The target, a CSD (cold-shock domain) protein: MGERQQGTVKWFNDEKGYGFITPADGGADLFVHFKAIETSGFKALKEGQTVSFVPEQGQKGPQAAQVRPESDA

The starting binder, a nanobody numbered sequentially along its chain: QVQLVETGGGLVQPGGSLRLSCAASGFTSDDFGRGWARQVPGKGLEWVSYIIDDGTAYYQDSVKGRFTISRDNAKSTVYLQMNSLKPEDTAVYYCATLYYDEEDGDSEFSWGQGTQVTVSS

In silico complex, binder last:
Amino acid sequence: MGERQQGTVKWFNDEKGYGFITPADGGADLFVHFKAIETSGFKALKEGQTVSFVPEQGQKGPQAAQVRPESDA
Amino acid sequence: QVQLVETGGGLVQPGGSLRLSCAASGFTSDDFGRGWARQVPGKGLEWVSYIIDDGTAYYQDSVKGRFTISRDNAKSTVYLQMNSLKPEDTAVYYCATLYYDEEDGDSEFSWGQGTQVTVSS
Repeated sequence: MGERQQGTVKWFNDEKGYGFITPADGGADLFVHFKAIETSGFKALKEGQTVSFVPEQGQKGPQAAQVRPESDA
Repeated sequence: QVQLVETGGGLVQPGGSLRLSCAASGFTSDDFGRGWARQVPGKGLEWVSYIIDDGTAYYQDSVKGRFTISRDNAKSTVYLQMNSLKPEDTAVYYCATLYYDEEDGDSEFSWGQGTQVTVSS
């Protein structure tokens, strides 16, 4: 399990439930699936939204896990 | 089951160009995103570029302005035009489908076997 990082949502398709996140340190984009979003409500993100996440490597390639919107820095 | 075949890799000089192709077969009507990731020696995979079902293309900052992703839906093929190649672009390039599971919430990527791109003089 990697360390938690910050990033910005590059885009997210709430009809299909996936998108990509750009890490704040300038790394390559990471895939995000709606199931990885840790919110109390509807699991969706919007372009430009600041999030934190844990990067993972696996069968599905580079992806973001445990994604949390960061509205309250 | 989706099968992906990459072609177009090879050895090229710095500043040169290559065009990668990724032909998909084994599926019929699902619209989903297509993308390219690369495996740099000694590092993990990183996403390079992807195109979503409405045709919008996205790029990693390090390739923006140099690479162009496009697709031909009639041929079930996605392309990556790579211009102004640099030695740091050397990697095995894999194409993938960005398939999502609308029922179970699992996403499942299909990956090609990869094509080597080597940028060296």

The site on the target is a strand surface carrying the aromatic residues W11, Y18, F20, F31 and H33, bordered by K10, K16, D29, K35 and a stretch from Q57 to P62. The nanobody met it with its CDR loops and part of its framework. All structures and binding effects here are model predictions, and none was measured. Each round made substitutions in the working design, the best so far, and was compared with it.

Round 1 substituted F to M at position 109 in CDR3, where the ring lay against target F31 and K60. The variant was a better predicted binder and became the working design. M109 kept both neighbors, while binder L98 moved from target F20 to F31 and binder D106 gained a salt bridge to target K35. A flexible side chain may let the loop settle more comfortably here.

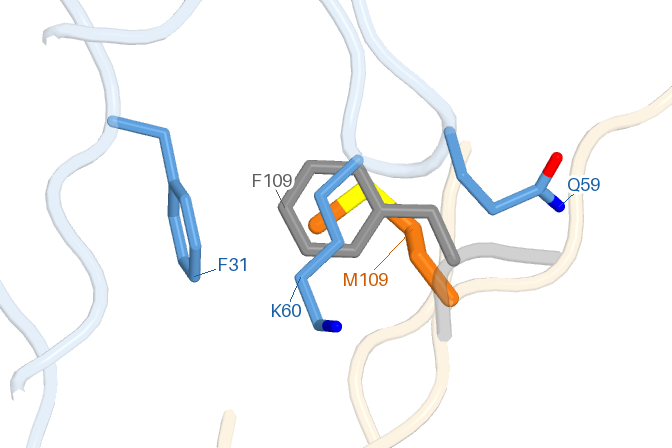
F to M at position 109 beside target F31, Q59 and K60, with the old side chain gray, the new one orange and target residues blue. Each close-up shows one of several predicted models, with close polar atoms joined by dashes; the text counts only contacts that most of the models share.

Round 2 tried D to G at position 30, a CDR1 residue with no lasting hold on the target. Predicted binding was essentially unchanged, so the working design stayed. Glycine made no contact either, and the loss of a backbone hydrogen bond from binder D31 to target K16 seemed to matter little.

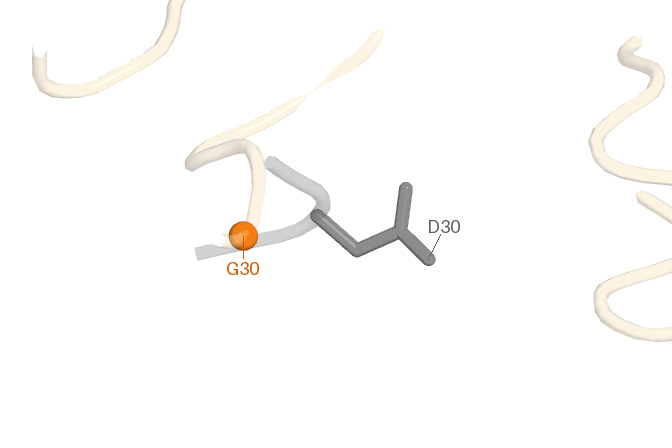
D to G at position 30, with no target residue near enough to draw.

Round 3 combined G to S at position 33 in CDR1 with Y to R at position 50 in CDR2. G33 only grazed target Y18, whereas Y50 rested on target W11 and F20 and hydrogen-bonded to D29. The pair was predicted to bind far worse and was discarded. The model could not place it reliably. A charge amid aromatic rings is a plausible cause, but serine may have contributed.

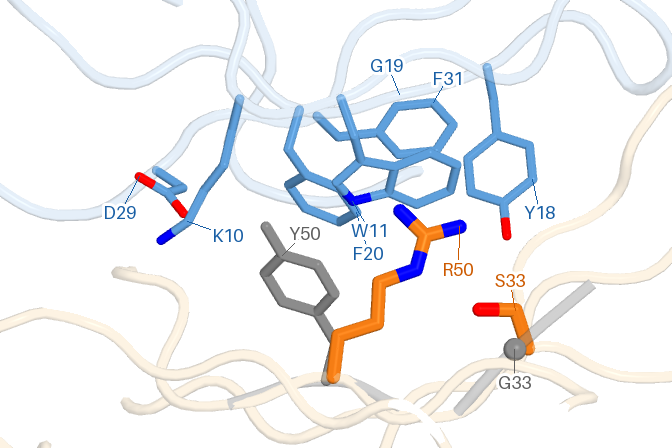
G to S at position 33 and Y to R at position 50, laid onto the earlier pose near target W11, Y18, F20 and D29.

In round 4, Y to H at position 58 replaced a CDR2 ring touching target K10 and W11. Predicted binding stayed about the same, and tyrosine was retained. Histidine reached K10 but not W11, suggesting that tyrosine's contact with W11 was dispensable.

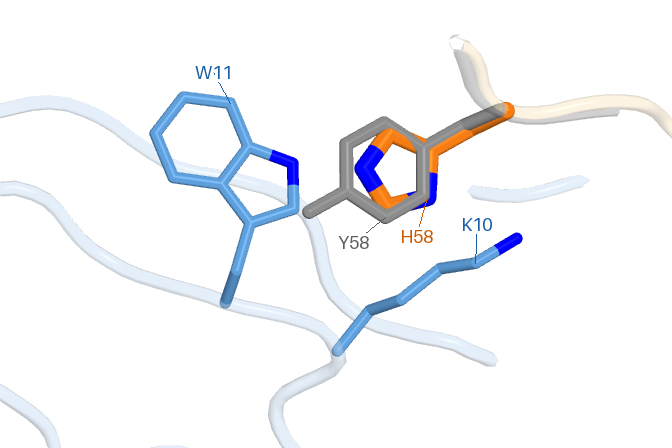
Y to H at position 58 beside target K10 and W11.

Round 5 made D to Q at position 31 in CDR1, whose backbone hydrogen-bonded to target K16. This neither improved nor reduced predicted binding appreciably, and it was not kept. Q31 had no persistent contact, again implying that this bond contributed little.

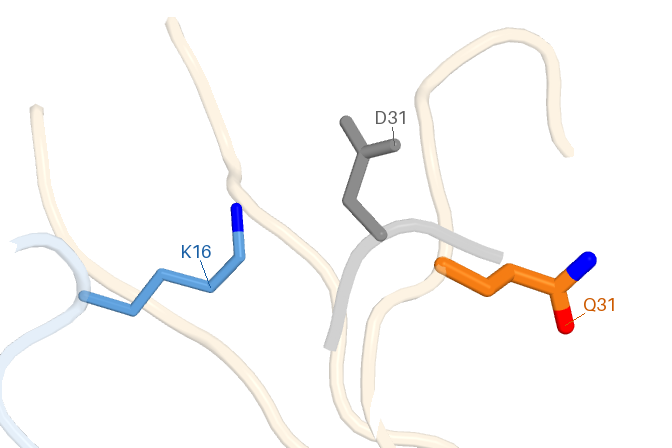
D to Q at position 31 near target K16.

Round 6 paired Y to I at position 50 with D to Y at position 106. Y50 lay on target W11 and F20 and bonded to D29, while D106, in CDR3, had a hydrogen bond to target H33 and the salt bridge to K35. The result was a poorer predicted binder and was dropped. The pose shifted, and I50 kept only F20. Y106 touched target H33, K60 and Q63 but gave up the salt bridge. Either the lost ring or the lost charge could be responsible.

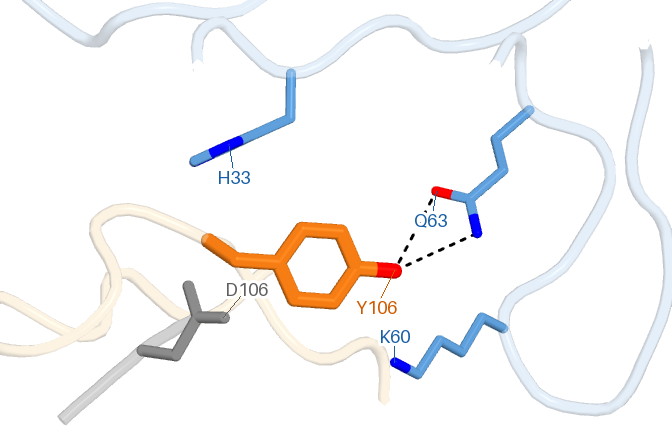
D to Y at position 106 near target H33, K60 and Q63, with the old binder laid onto the new pose.

Round 7 changed CDR2 with D to Q at position 53 and Y to W at position 58. D53 formed a salt bridge with target K16, and Y58 touched target K10 and W11. Predicted binding was reduced, and neither substitution was kept. Q53 lost hold of the target, and W58 lay against target D29 instead. The missing charge pair and the bulkier ring are both reasonable suspects.

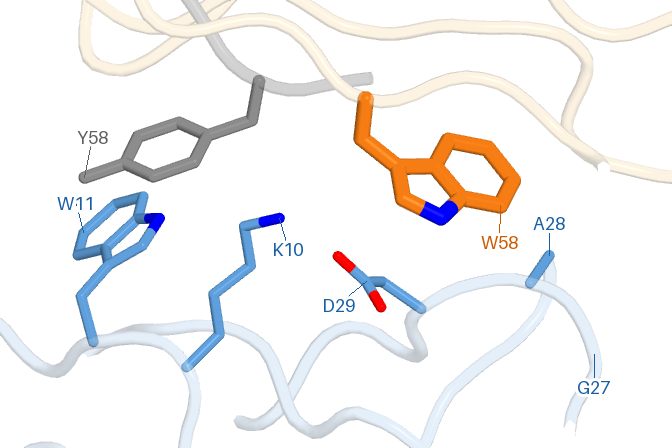
Y to W at position 58 near target K10, W11 and D29.

Round 8 tested Y to E at position 50 alone, replacing the ring that met target W11, F20 and D29. The variant was predicted to bind worse and was set aside. Glutamate still touched W11 and F20, but the bond to D29 disappeared and the pose moved. A carboxylate is probably costly to bury against aromatic rings, especially near another acid.

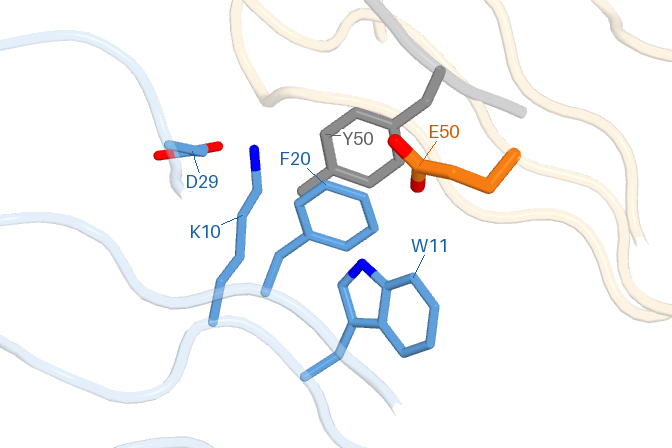
Y to E at position 50 among target W11, F20 and D29.

Round 9 brought G to K at position 33, which skimmed target Y18, together with Y to I at position 58, which touched target K10 and W11. This poorer predicted binder was not carried forward. No dependable pose emerged, so contacts cannot explain the result, although lysine may not fit where glycine sat.

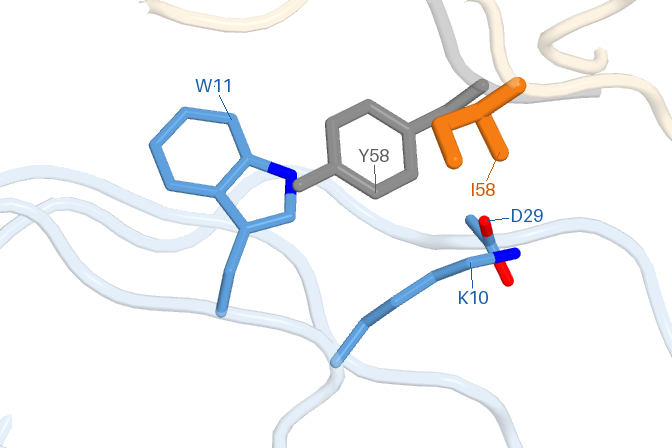
Y to I at position 58 near target K10, W11 and D29.

Round 10 joined Y to I at position 50 with L to F at position 98. Y50 contacted target W11, F20 and D29, and L98, in CDR3, lay against target Y18 and F31. Predicted binding was reduced, leaving the working design as it was. I50 held only F20, and F98 only F31. As in round 6, the pose shifted and binder I52 slid from target W11 to Y18, which points tentatively to the shared isoleucine substitution.

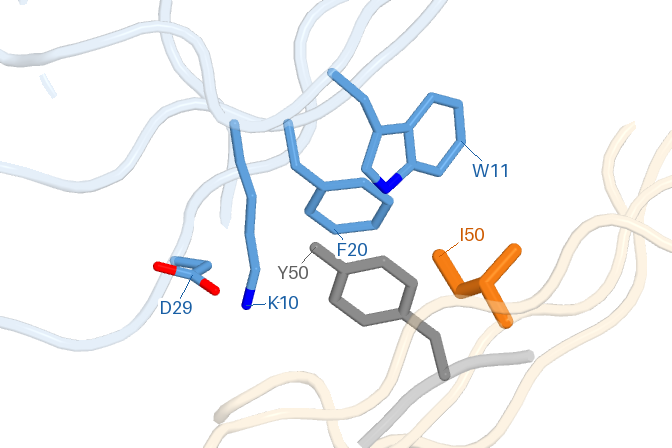
Y to I at position 50 near target W11, F20 and D29.

Round 11 tried L to V at position 98, shortening the side chain that met target Y18 and F31. Predicted binding was about unchanged, and leucine stayed. Valine reached both rings, so this spot appeared to tolerate a smaller hydrophobic residue.

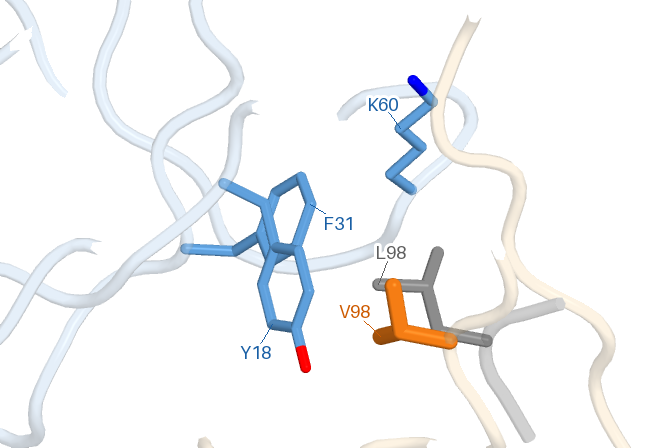
L to V at position 98 beside target Y18, F31 and K60.

Round 12 combined Y to K at position 50 with Y to F at position 58. Between them, these tyrosines touched target K10, W11, F20 and D29. The variant was a far poorer predicted binder and was discarded. Its placement was uncertain. Lysine is the likelier cause, since the other charged residues at 50 also accompanied losses, but F58 was not tested alone.

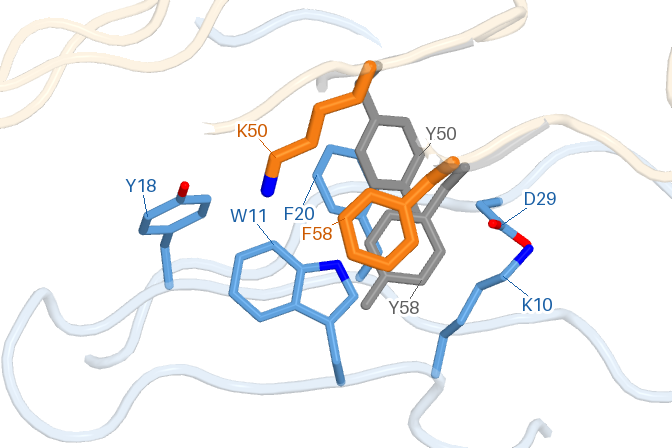
Y to K at position 50 and Y to F at position 58, laid onto the earlier pose near target K10, W11, F20 and D29.

Round 13 made Y to L at position 58, removing the ring beside target K10 and W11. Predicted binding improved, and this became the working design. Leucine reached target F20, binder Y50 switched its hydrogen bond from target D29 to Y18, and the backbone of binder Y59 bonded to target K10. Leucine's shape may let CDR2 sit more snugly on the aromatic surface. Isoleucine had been tried only alongside K33, so the two cannot be compared cleanly.

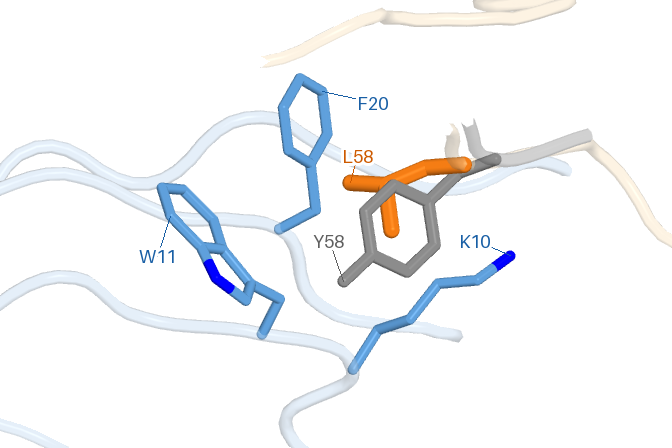
Y to L at position 58 near target K10, W11 and F20.

Round 14 paired F to L at position 32 in CDR1 with Y to F at position 50. F32 touched target K16 and Y18, with a backbone bond to Y18, while Y50 now lay on target Y18 and F20 and also bonded to Y18. The variant was predicted to bind better, and both substitutions were carried forward. L32 kept just the backbone bond, F50 kept both aromatic neighbors, and binder I52 gained contact with target K16 and Y18. The ring at 50 apparently did not need its hydroxyl, though neither substitution can be credited alone.

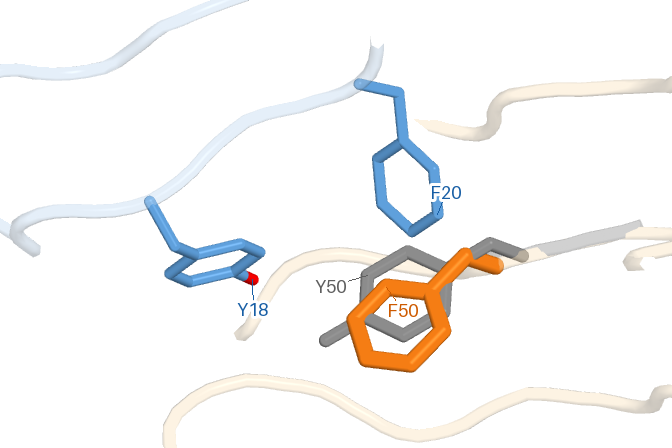
Y to F at position 50 beside target Y18 and F20.

Round 15 made T to I at position 56 in CDR2 and L to F at position 98. T56 brushed target W11, and L98 now touched target Y18, F31 and K60. The pair gave a better predicted binder and entered the working design. Both new residues had the same neighbors as the old, so the contact pattern does not explain the gain. A ring at 98 may fill the space better, but F98 had also been in the poorer round 10 variant, and I56 may share the credit.

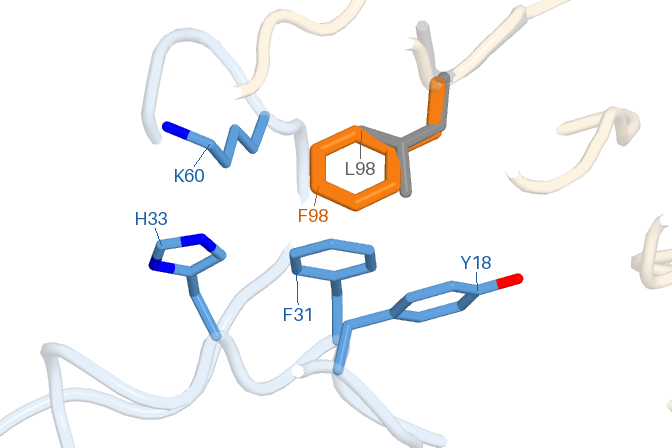
L to F at position 98 among target Y18, F31, H33 and K60.

Round 16 altered CDR3 with S to M at position 107 and E to R at position 108. S107 was in only faint contact with target H33 and K60, as was E108 with target Q59. Predicted binding was reduced, and both were dropped. M107 leaned on H33, while R108 found no lasting partner. Added bulk, or a charge reversal near the target's lysines, might have been the cost.

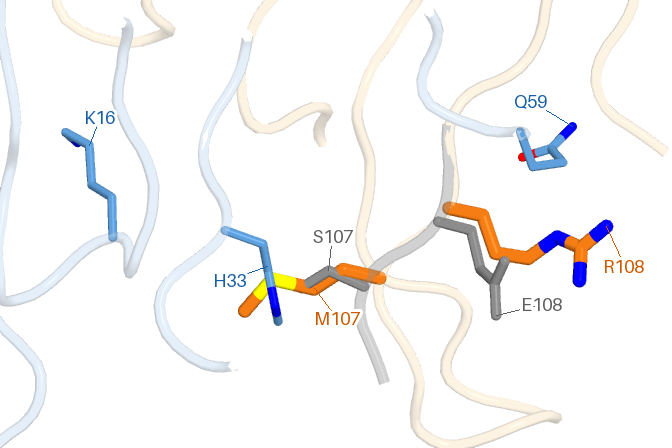
S to M at position 107 and E to R at position 108 near target K16, H33 and Q59.

Round 17 tried M to F at position 109, where methionine touched target F31 and K60 and its backbone bonded to target Q59. The variant was predicted to bind worse, so methionine stayed. F109 kept F31 and K60 but lacked the backbone bond, and binder F98 lost target K60. Consistent with round 1, the rigid ring seemed to fit this spot less well.

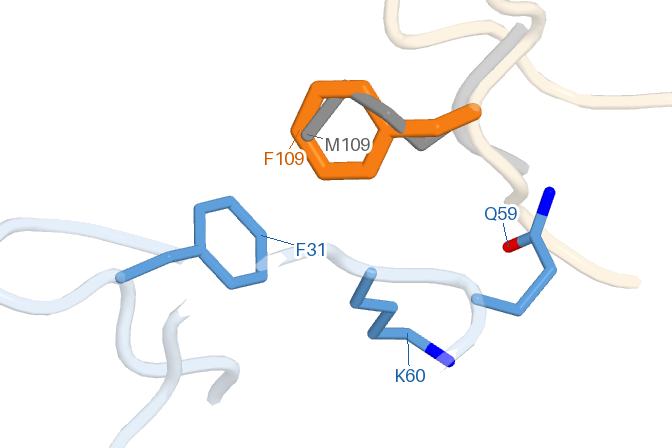
M to F at position 109 beside target F31, Q59 and K60.

Round 18 combined D to E at position 104 with S to M at position 107, both in CDR3. D104 made no sustained contact, and S107 lightly touched target H33 and K60. Predicted binding was greatly reduced, and the variant was discarded. E104 stayed clear of the target. M107 reached target Y18, F31, H33 and K60, but binder M109 lost its backbone bond to target Q59. Methionine at 107 may disturb the loop despite its added contacts, although it was never tested alone.

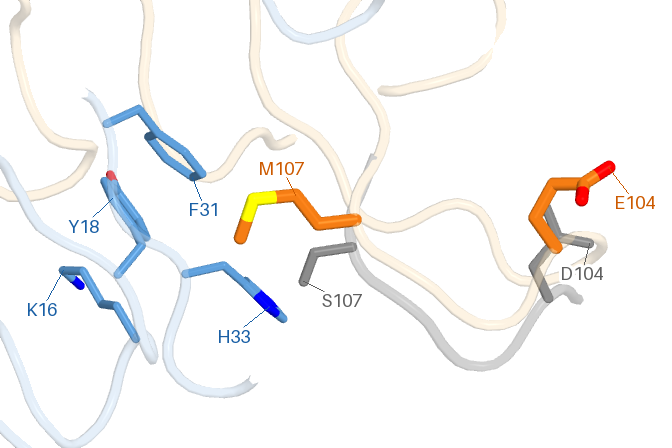
D to E at position 104 and S to M at position 107 near target K16, Y18, F31 and H33.

The best design overall came from round 15 and carried L32, F50, I56, L58, F98 and M109. It was predicted to bind far better than the start, with a confidently modelled interface.

Its sequence: QVQLVETGGGLVQPGGSLRLSCAASGFTSDDLGRGWARQVPGKGLEWVSFIIDDGIALYQDSVKGRFTISRDNAKSTVYLQMNSLKPEDTAVYYCATFYYDEEDGDSEMSWGQGTQVTVSS

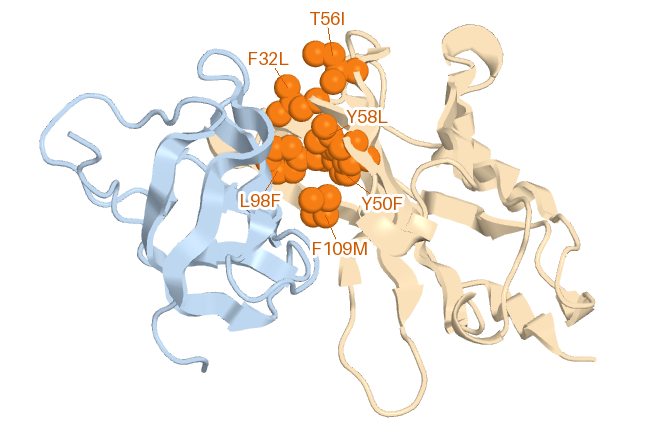
The final complex, with the target pale blue, the binder pale orange and side chains that differ from the start as orange spheres.

For this target, the predictions favor a binder that covers the exposed aromatic rings with well-fitted hydrophobic side chains. That means an uncharged ring at binder position 50 against target Y18 and F20, leucine at 58 against W11 and F20, a hydrophobic residue at 98 against Y18 and F31, and methionine at 109 against F31 and K60. Binder I52 adds contact with target W11, and framework L45, W47 and W111 hold the target's Q57 to P62 stretch, though these positions were never varied. At the rim, the predictions favor keeping binder D53 and D106 opposite target K16 and K35, while binder positions 30 and 31 appeared to matter little.

The predictions argue against a charge at binder position 50 and phenylalanine at 109. On weaker evidence from paired substitutions, they also disfavor isoleucine at 50, tryptophan at 58, replacing the glycine at 33 and methionine at 107.